# Designing an antibody against alpha-1 syntrophin

A glutamate on a loop of mouse alpha-1 syntrophin is the most distinctive residue at this site, surrounded by heavy-chain side chains of the starting antibody Fv. All structures and binding effects here come from computation, and none has been measured in a laboratory.

Target: GSLQRRRVTVRKADAGGLGISIKGGRENKMPILISKIFKGLAADQTEALFVGDAILSVNGEDLSSATHDEAVQALKKTGKEVVLEVKYMK

Starting design: VH: QVQLVQSGAEVKKPGSSVKVSCKASGGSSSTAVFSWVRQAPGQGLEWMGSIPLFPSRTNYAQKFQGRVTITADESTSTAYMELSSLRSEDTAVYYCARKEDPLPYHWGQGTLVTVSS VL: DIQMTQSPSSVSASVGDRVTITCRASQGIYNFLNWYQQKPGKAPKLLIYAASRLQSGVPSRFSGSGSGTDFTLTISSLQPEDFATYYCQQGGSPSTFGQGTKVEIK

Modelled complex:
Amino acid sequence: GSLQRRRVTVRKADAGGLGISIKGGRENKMPILISKIFKGLAADQTEALFVGDAILSVNGEDLSSATHDEAVQALKKTGKEVVLEVKYMK
Amino acid sequence: QVQLVQSGAEVKKPGSSVKVSCKASGGSSSTAVFSWVRQAPGQGLEWMGSIPLFPSRTNYAQKFQGRVTITADESTSTAYMELSSLRSEDTAVYYCARKEDPLPYHWGQGTLVTVSS
Amino acid sequence: DIQMTQSPSSVSASVGDRVTITCRASQGIYNFLNWYQQKPGKAPKLLIYAASRLQSGVPSRFSGSGSGTDFTLTISSLQPEDFATYYCQQGGSPSTFGQGTKVEIK
């Protein structure tokens, strides 16, 4: 698969989040990785995000050196349209 | 406006494979996603899988895992669906559909694949 | 996988009737629900997306409502061109469709 960066736009519902779980972070010497994509929710609607994708930025905010908590907070602060820059790790 | 043109109807024998093409014209975005949906005679719509043009990682319905291969050629804006080990219940119209967010899917004309001995 | 259950399977109706079709998802999907119309020999045509938003060019007699697990498509005054089969669909990977509702002449 491709190891190049890509941009994926996620549109949230009127209520709800991105519909993902993450793992990793700088404190674990790991990138921020998508660990689950919840079926039928916002991220799943893109059909372009995958478990194992590293989240490199959120709406331009760099997460390449983020701790897990920093990434959670950055993802929680997003509005209805969220641009993720991701890279499939492997 | 993007238009989708699918390859023509095919008659196949059980145990063989079929590969259907779907060419998009008028589109310009590398963020496109192609999906394949089939419909057996008199039956409902059944999603088979999808592929974003980039990174070209495929999503497959569990039912078809192992028998379907969905690919895309970014340079020609063409998606392909290949279904192997054909059986009579695979007789169906195979539709491709394409979207670019935030726009919803639009659909090709369908390709009839008939599997008969 | 998310199962989509439509009811009824078919409706016999007359021109001018109000027709209501329901769709239930096996788990919550917010408003990520589409409605399609399909006529024999044709590809499905999108009517409603995001549960309630009318696709461009679709007559206003079509409306959608609901969120979470329960959704409704309503045709307020059935027209001759509305005799067709209707499908709900939840997007995602995998995407799933309801089994369809055929609206036919009484």
């Amino acid at each position: 698969g491709s190891l190049q960066r890509r941009r994926v736009t996620v549109r949230k519902a009127d209520a709800g989040g991105l519909g993902i779980s993450i793992k990793g972070g700088r404190e674990n010497k790991m990138p921020i990785l998508i660990s689950k994509i919840f079926k039928g929710l916002a991220a799943d609607q893109t059909e372009a995000l995958f478990v194992g994708d590293a989240i490199l930025s959120v709406n331009g905010e760099d997460l390449s050196s983020a701790t897990h908590d920093e990434a959670v907070q950055a993802l929680k602060k997003t509005g209805k349209e969220v641009v993720l820059e991701v890279k499939y790790m492997k | 406006q993007v238009q989708l043109v699918q390859s023509g109807a095919e008659v196949k024998k059980p145990g063989s494979s079929v590969k259907v093409s779907c060419k998009a014209s008028g589109g310009s975005s590398s963020t496109a996603v192609f999906s394949w949906v089939r419909q057996a005679p008199g039956q409902g719509l059944e999603w088979m899988g999808s592929i974003p043009l980039f990174p070209s990682r495929t999503n497959y319905a569990q039912k078809f895992q192992g028998r379907v291969t969905i690919t895309a050629d970014e340079s020609t804006s063409t998606a392909y669906m290949e279904l192997s080990s054909l059986r009579s219940e695979d007789t169906a119209v195979y539709y491709c559909a394409r979207k670019e967010d935030p726009l919803p899917y639009h659909w090709g004309q369908g390709t009839l694949v008939t599997v008969s001995s | 996988d998310i199962q989509m259950t439509q009811s009824p399977s078919s409706v016999s109706a007359s021109v001018g009737d109000r027709v209501t079709i329901t769709c239930r998802a096996s788990q919550g999907i917010y408003n990520f629900l589409n409605w399609y119309q399909q006529k024999p020999g044709k590809a499905p045509k999108l009517l409603i997306y995001a549960a309630s938003r009318l696709q461009s060019g679709v007559p206003s007699r079509f409306s959608g409502s609901g969120s979470g697990t329960d959704f409704t498509l309503t045709i307020s005054s059935l027209q001759p061109e509305d005799f067709a089969t209707y499908y709900c669909q939840q997007g995602g990977s995998p995407s799933t469709f309801g089994q369809g509702t055929k609206v036919e002449i009484k």

H: and L: mark the antibody's heavy and light chains, and unprefixed residues, such as that glutamate, E47, belong to the target. Numbering is sequential along each chain. Each round is compared with the baseline, the best design so far.

## L:G91D

L:G91 in CDR-L3 hydrogen-bonds to Q45 through its backbone. What happens with aspartate here?

Result: The design ranks far lower, with no reliable pose. A side chain may not fit so close to the target's helix.

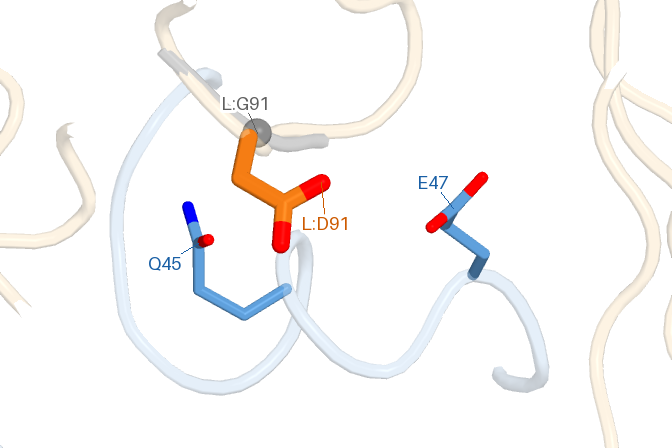
L:G91D, overlaid on the baseline pose near Q45 and E47, with the old side chain gray, the new one orange and target residues blue. Only one of the repeated predictions is pictured each time, with dashes for its possible hydrogen bonds; the discussion ignores those that don't recur across predictions.

## H:N59H + L:F32I

H:N59 in CDR-H2 grazes E47 and F50, while L:F32 in CDR-L1 lies against K12, A13, L41, A42 and Q45. How do histidine and isoleucine fare?

Result: Binding is predicted to be much weaker, and the pose is uncertain. Losing the broad aromatic ring is a plausible cause, but neither replacement is tested alone.

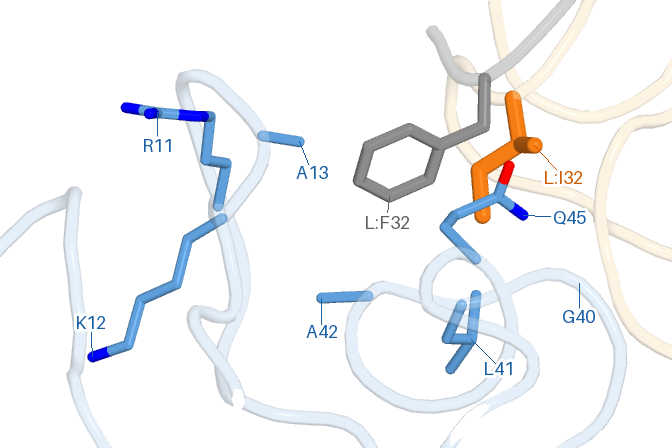
L:F32I, overlaid on the baseline pose near A13, L41 and Q45.

## H:Y105W

H:Y105 in CDR-H3 rests against E47 and hydrogen-bonds to it. What does tryptophan do?

Result: It is predicted to bind worse. H:W105 makes no lasting contact, the pose shifts, and H:R57 leaves Y88. The tyrosine hydroxyl probably reaches the carboxylate in a way the indole cannot.

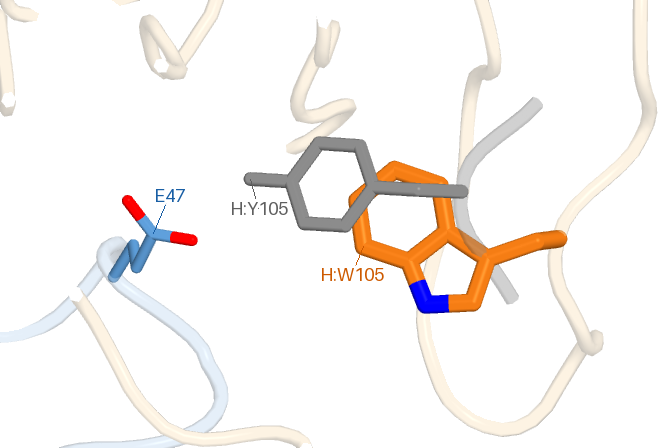
H:Y105W beside E47.

## L:G91N

How does neutral asparagine compare with the glycine whose backbone bonds to Q45?

Result: This design ranks lower. L:N91 only brushes Q45, and the pose moves. Since both neutral and charged side chains do worse, lack of room is the likelier problem.

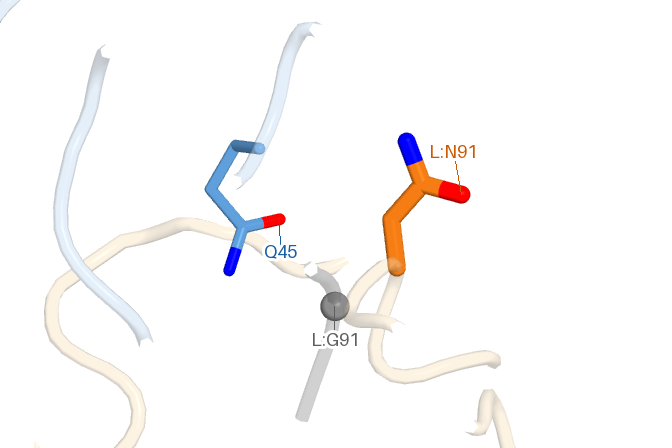
L:G91N beside Q45.

## L:I29N

L:I29 in CDR-L1 lightly touches G40 and L41. What follows from making it polar?

Result: The replacement is predicted to be tolerated, with no clear gain, so the baseline stays. L:N29 still grazes L41, and the shifted pose trades some contacts for others. The position seems peripheral.

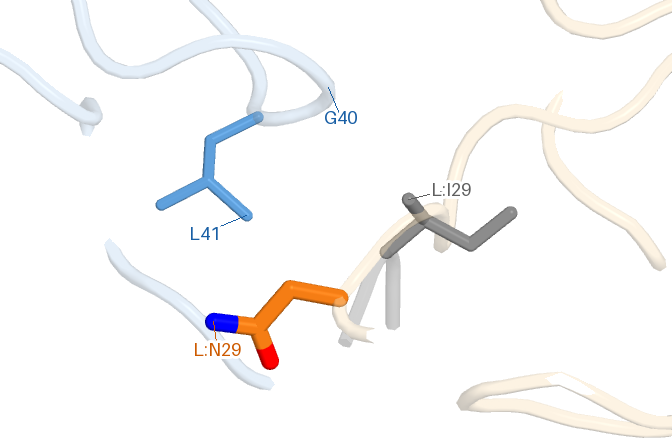
L:I29N near G40 and L41.

## L:Y49Q

The framework residue L:Y49 has no stable contact with the target. What is the effect of glutamine?

Result: The design is predicted to bind better and becomes the baseline. L:Q49 has no stable contact either, but the pose shifts, taking H:F54 and H:P55 from R6 to Y88. The effect looks indirect, and the contacts do not explain it.

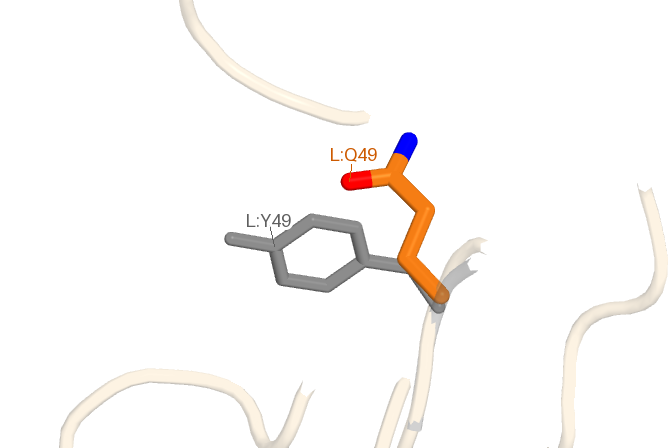
L:Y49Q, with no target residue close enough to draw.

## H:S29A + L:F32Y

H:S29 in CDR-H1 barely reaches the target's L3, and L:F32 covers A13, L41, A42 and Q45. What if one loses a hydroxyl and the other gains one?

Result: The pair is predicted to be highly damaging. H:A29 loses contact, while L:Y32 keeps its packing, reaches K12 and bonds to the backbone of A13. The pose shifts, loosening heavy-chain contacts with R6, F50 and Y88, which may outweigh the new bond. Either replacement could be responsible.

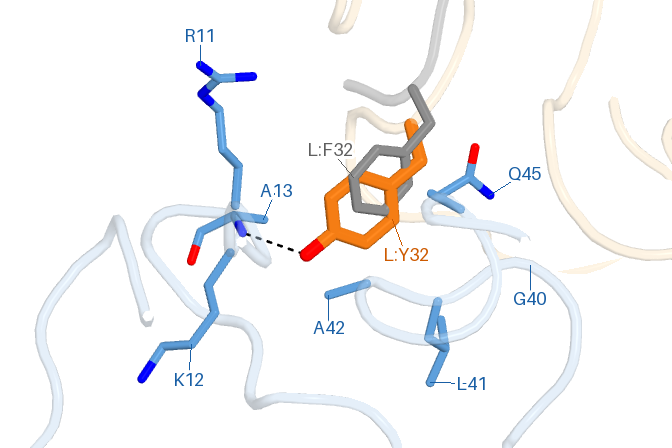
L:F32Y near A13, L41 and Q45.

## H:K99G + H:Y105Q

In CDR-H3, H:K99 forms a salt bridge with E47 and bonds to the backbone of Q45 and T46, while H:Y105 bonds to E47. How do glycine and glutamine perform?

Result: This is expected to be a far weaker binder, and no dependable pose emerges. Removing two of the glutamate's partners at once probably explains it.

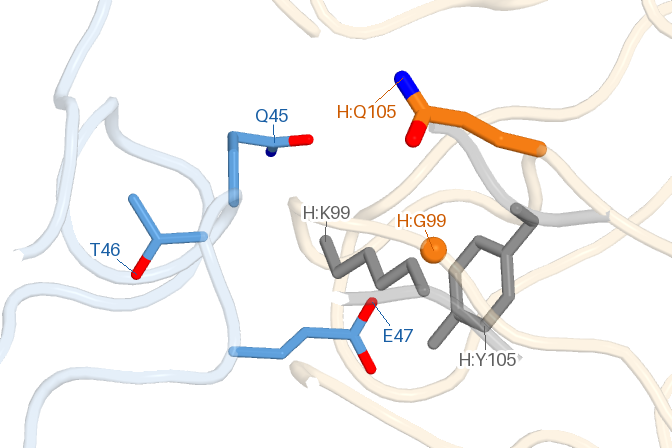
H:K99G + H:Y105Q, overlaid on the baseline pose near Q45, T46 and E47.

## H:Y105K + L:Y30F

H:Y105 bonds to E47, and L:Y30 in CDR-L1 lies on A13, A15 and L41. What comes of lysine and phenylalanine?

Result: The design is predicted to bind more weakly. In a shifted pose, L:F30 packs against A13, G16 and L41, but H:K105 hardly meets E47. Opposite charge apparently does not guarantee a salt bridge, though the two effects cannot be separated.

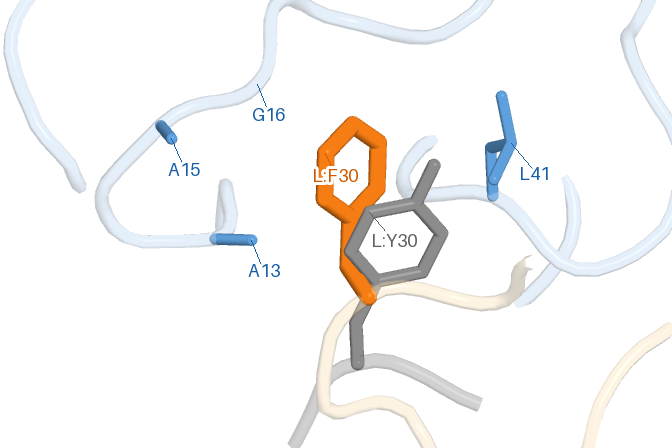
L:Y30F near A13, A15, G16 and L41.

## H:Y105F + L:Y30K

What if the same tyrosines, on E47 and the A13 patch respectively, become phenylalanine and lysine?

Result: The pair ranks much lower and yields no trustworthy pose. Phenylalanine cannot hydrogen-bond to E47, and lysine seems ill suited to a largely nonpolar patch. Both may contribute.

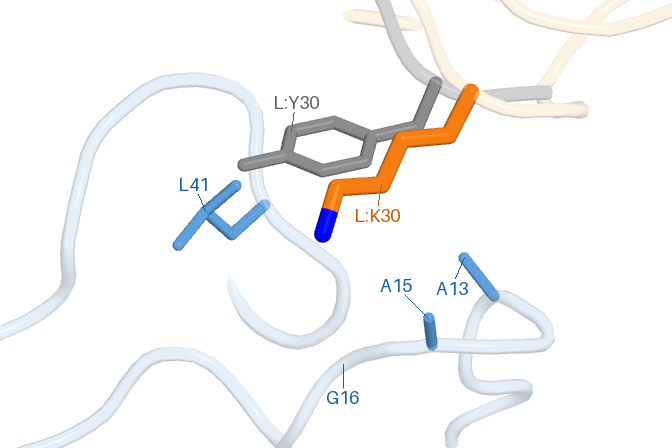
L:Y30K near A13, A15, G16 and L41.

## H:P102S

H:P102 in CDR-H3 skims T9 and R11. What does the more flexible serine change?

Result: The ranking is essentially unchanged, and proline stays. H:S102 packs against R11, while gains and losses elsewhere seem to cancel.

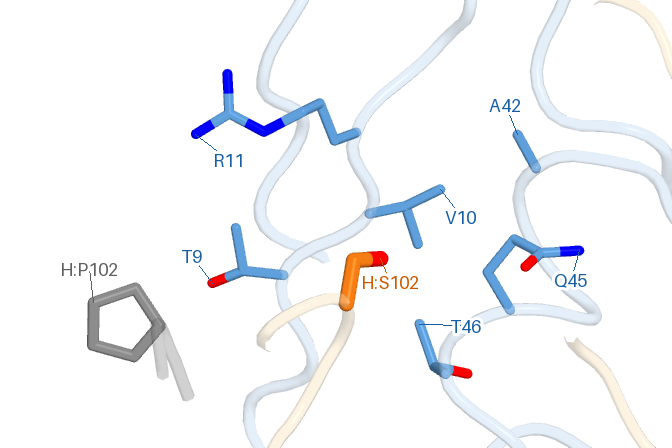
H:P102S near T9 and R11.

## H:P52S

H:P52 in CDR-H2 sits against F50. How does serine fare here?

Result: It is predicted to bind more tightly and joins the baseline. H:S52 keeps the F50 contact and adds a hydrogen bond to the backbone of E47, while H:R57 returns to F50. A small donor, which proline lacks, probably suits this exposed backbone.

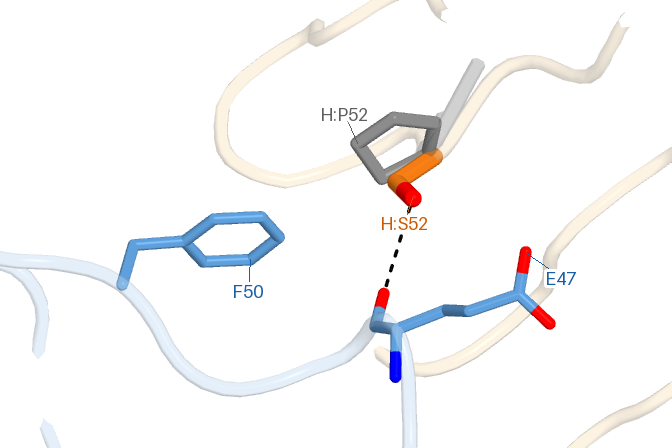
H:P52S beside E47 and F50.

## H:Y105M + L:R53K

H:Y105 bonds to E47, and L:R53 in CDR-L2 lies against the similarly charged R11. What do methionine and lysine bring?

Result: Much worse binding is predicted. H:M105 makes no lasting contact, while L:K53 stays by R11 and gains a salt bridge with E81. The lost E47 bond is the likelier cause, consistent with the other replacements of H:Y105, but it is not isolated here.

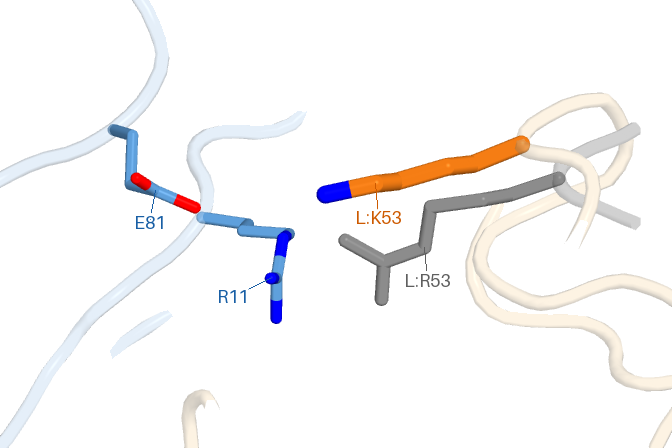
L:R53K near R11 and E81.

## L:S93F + L:P94N

In CDR-L3, L:S93 hydrogen-bonds to E47 and L:P94 grazes K39. What happens with phenylalanine and asparagine?

Result: The design ranks about level, and the baseline stands. L:F93 lies against E47 and F50, and L:N94 loses contact. New packing may compensate for the lost bond.

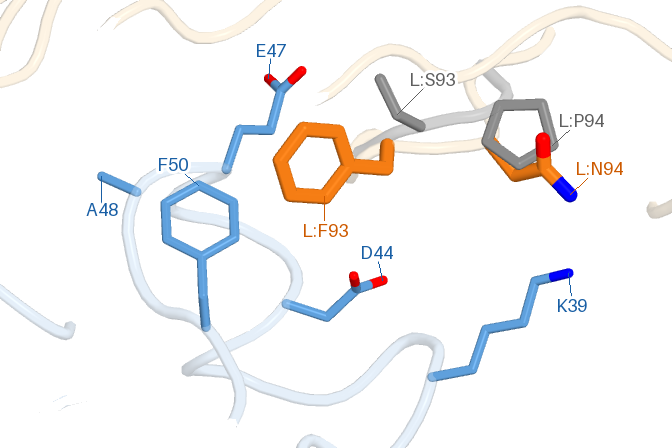
L:S93F + L:P94N near K39, E47 and F50.

## H:P102S with H:S52 present

H:P102 still skims T9 and R11. How does serine behave on the current baseline?

Result: This time it ranks lower. H:S102 bonds to the backbone of R11, but H:S52 loses F50 and H:K99 loses T46. Serine helps in neither round, and its cost seems to depend on the surrounding design.

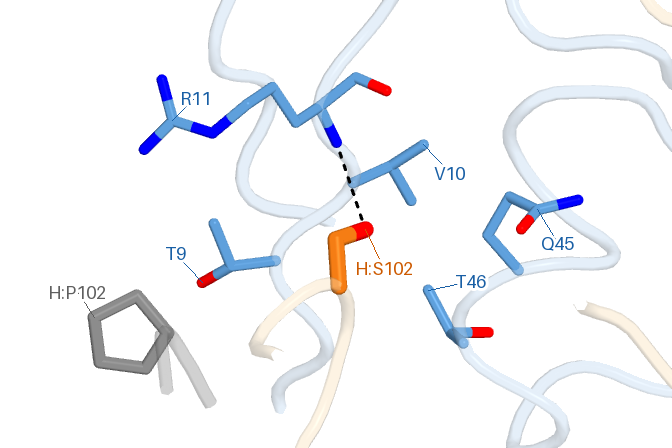
H:P102S near T9, R11 and T46.

## H:D101G

H:D101 in CDR-H3 packs against V8 and T9 and bonds to the backbone and side chain of T9. What follows from glycine?

Result: The replacement is predicted to be damaging. H:G101 only brushes T9, Q45 and T46, and the bond from H:S52 to E47 disappears. The aspartate probably fastens its loop to the target's strand.

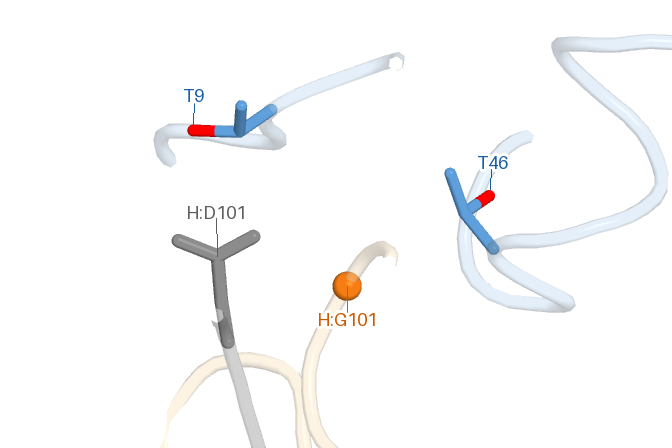
H:D101G near T9 and T46.

## H:F54Y + L:P94E

H:F54 in CDR-H2 bonds to R6 through its backbone, and L:P94 grazes K39. How do tyrosine and glutamate fare?

Result: This is expected to be a stronger binder and becomes the baseline. H:Y54 only brushes R6 and F50, whereas L:E94 forms a salt bridge with K39, and neighbouring CDR-L3 backbone bonds to D44 and Q45 return. The charge pair is the likelier source of the gain, though neither replacement is tested alone.

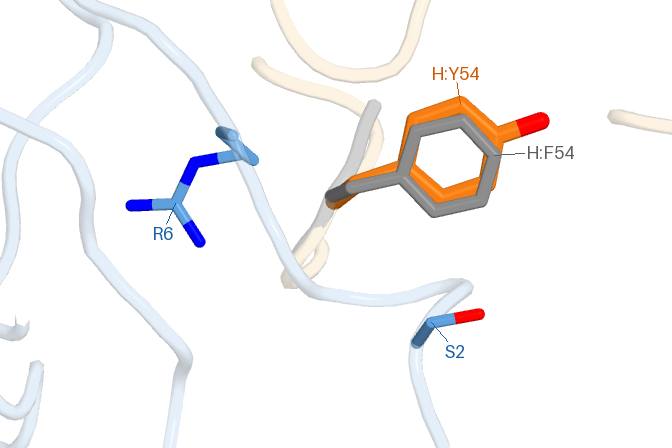
H:F54Y near the target's S2 and R6.

## The final design

The best design carries L:Y49Q + H:P52S + H:F54Y + L:P94E. It ranks far higher than the start, and its interface is predicted with confidence.

Final design: VH: QVQLVQSGAEVKKPGSSVKVSCKASGGSSSTAVFSWVRQAPGQGLEWMGSISLYPSRTNYAQKFQGRVTITADESTSTAYMELSSLRSEDTAVYYCARKEDPLPYHWGQGTLVTVSS VL: DIQMTQSPSSVSASVGDRVTITCRASQGIYNFLNWYQQKPGKAPKLLIQAASRLQSGVPSRFSGSGSGTDFTLTISSLQPEDFATYYCQQGGSESTFGQGTKVEIK

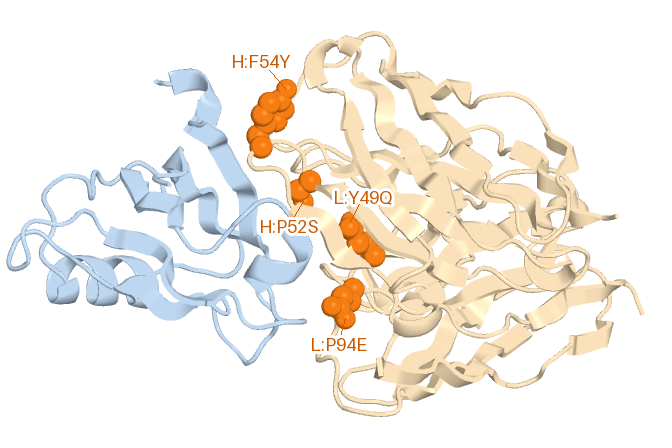
The final complex, with the target pale blue, the binder pale orange and the changed side chains as orange spheres.

## What the target wants

The predictions favor surrounding E47 with lysine at H:99, tyrosine at H:105 and serine at H:52, supplying a salt bridge and hydrogen bonds to its side chain and backbone. Aspartate at H:101 holds the strand at T9, while H:P55 and H:R57 meet F50 and Y88.

On the light chain, they favor keeping L:Y30 and L:F32 over the A13 and L41 patch and glycine at L:91 beside Q45. They also favor glutamate at L:94 facing K39, although the evidence for these aromatics and this glutamate comes from paired replacements. Glutamine at L:49 appears to help indirectly.

The predictions argue against adding a side chain at L:91, replacing H:Y105 or stripping CDR-H3 of its charged residues. A new hydrogen bond or salt bridge does not by itself ensure better predicted binding, so judge it alongside the contacts lost elsewhere.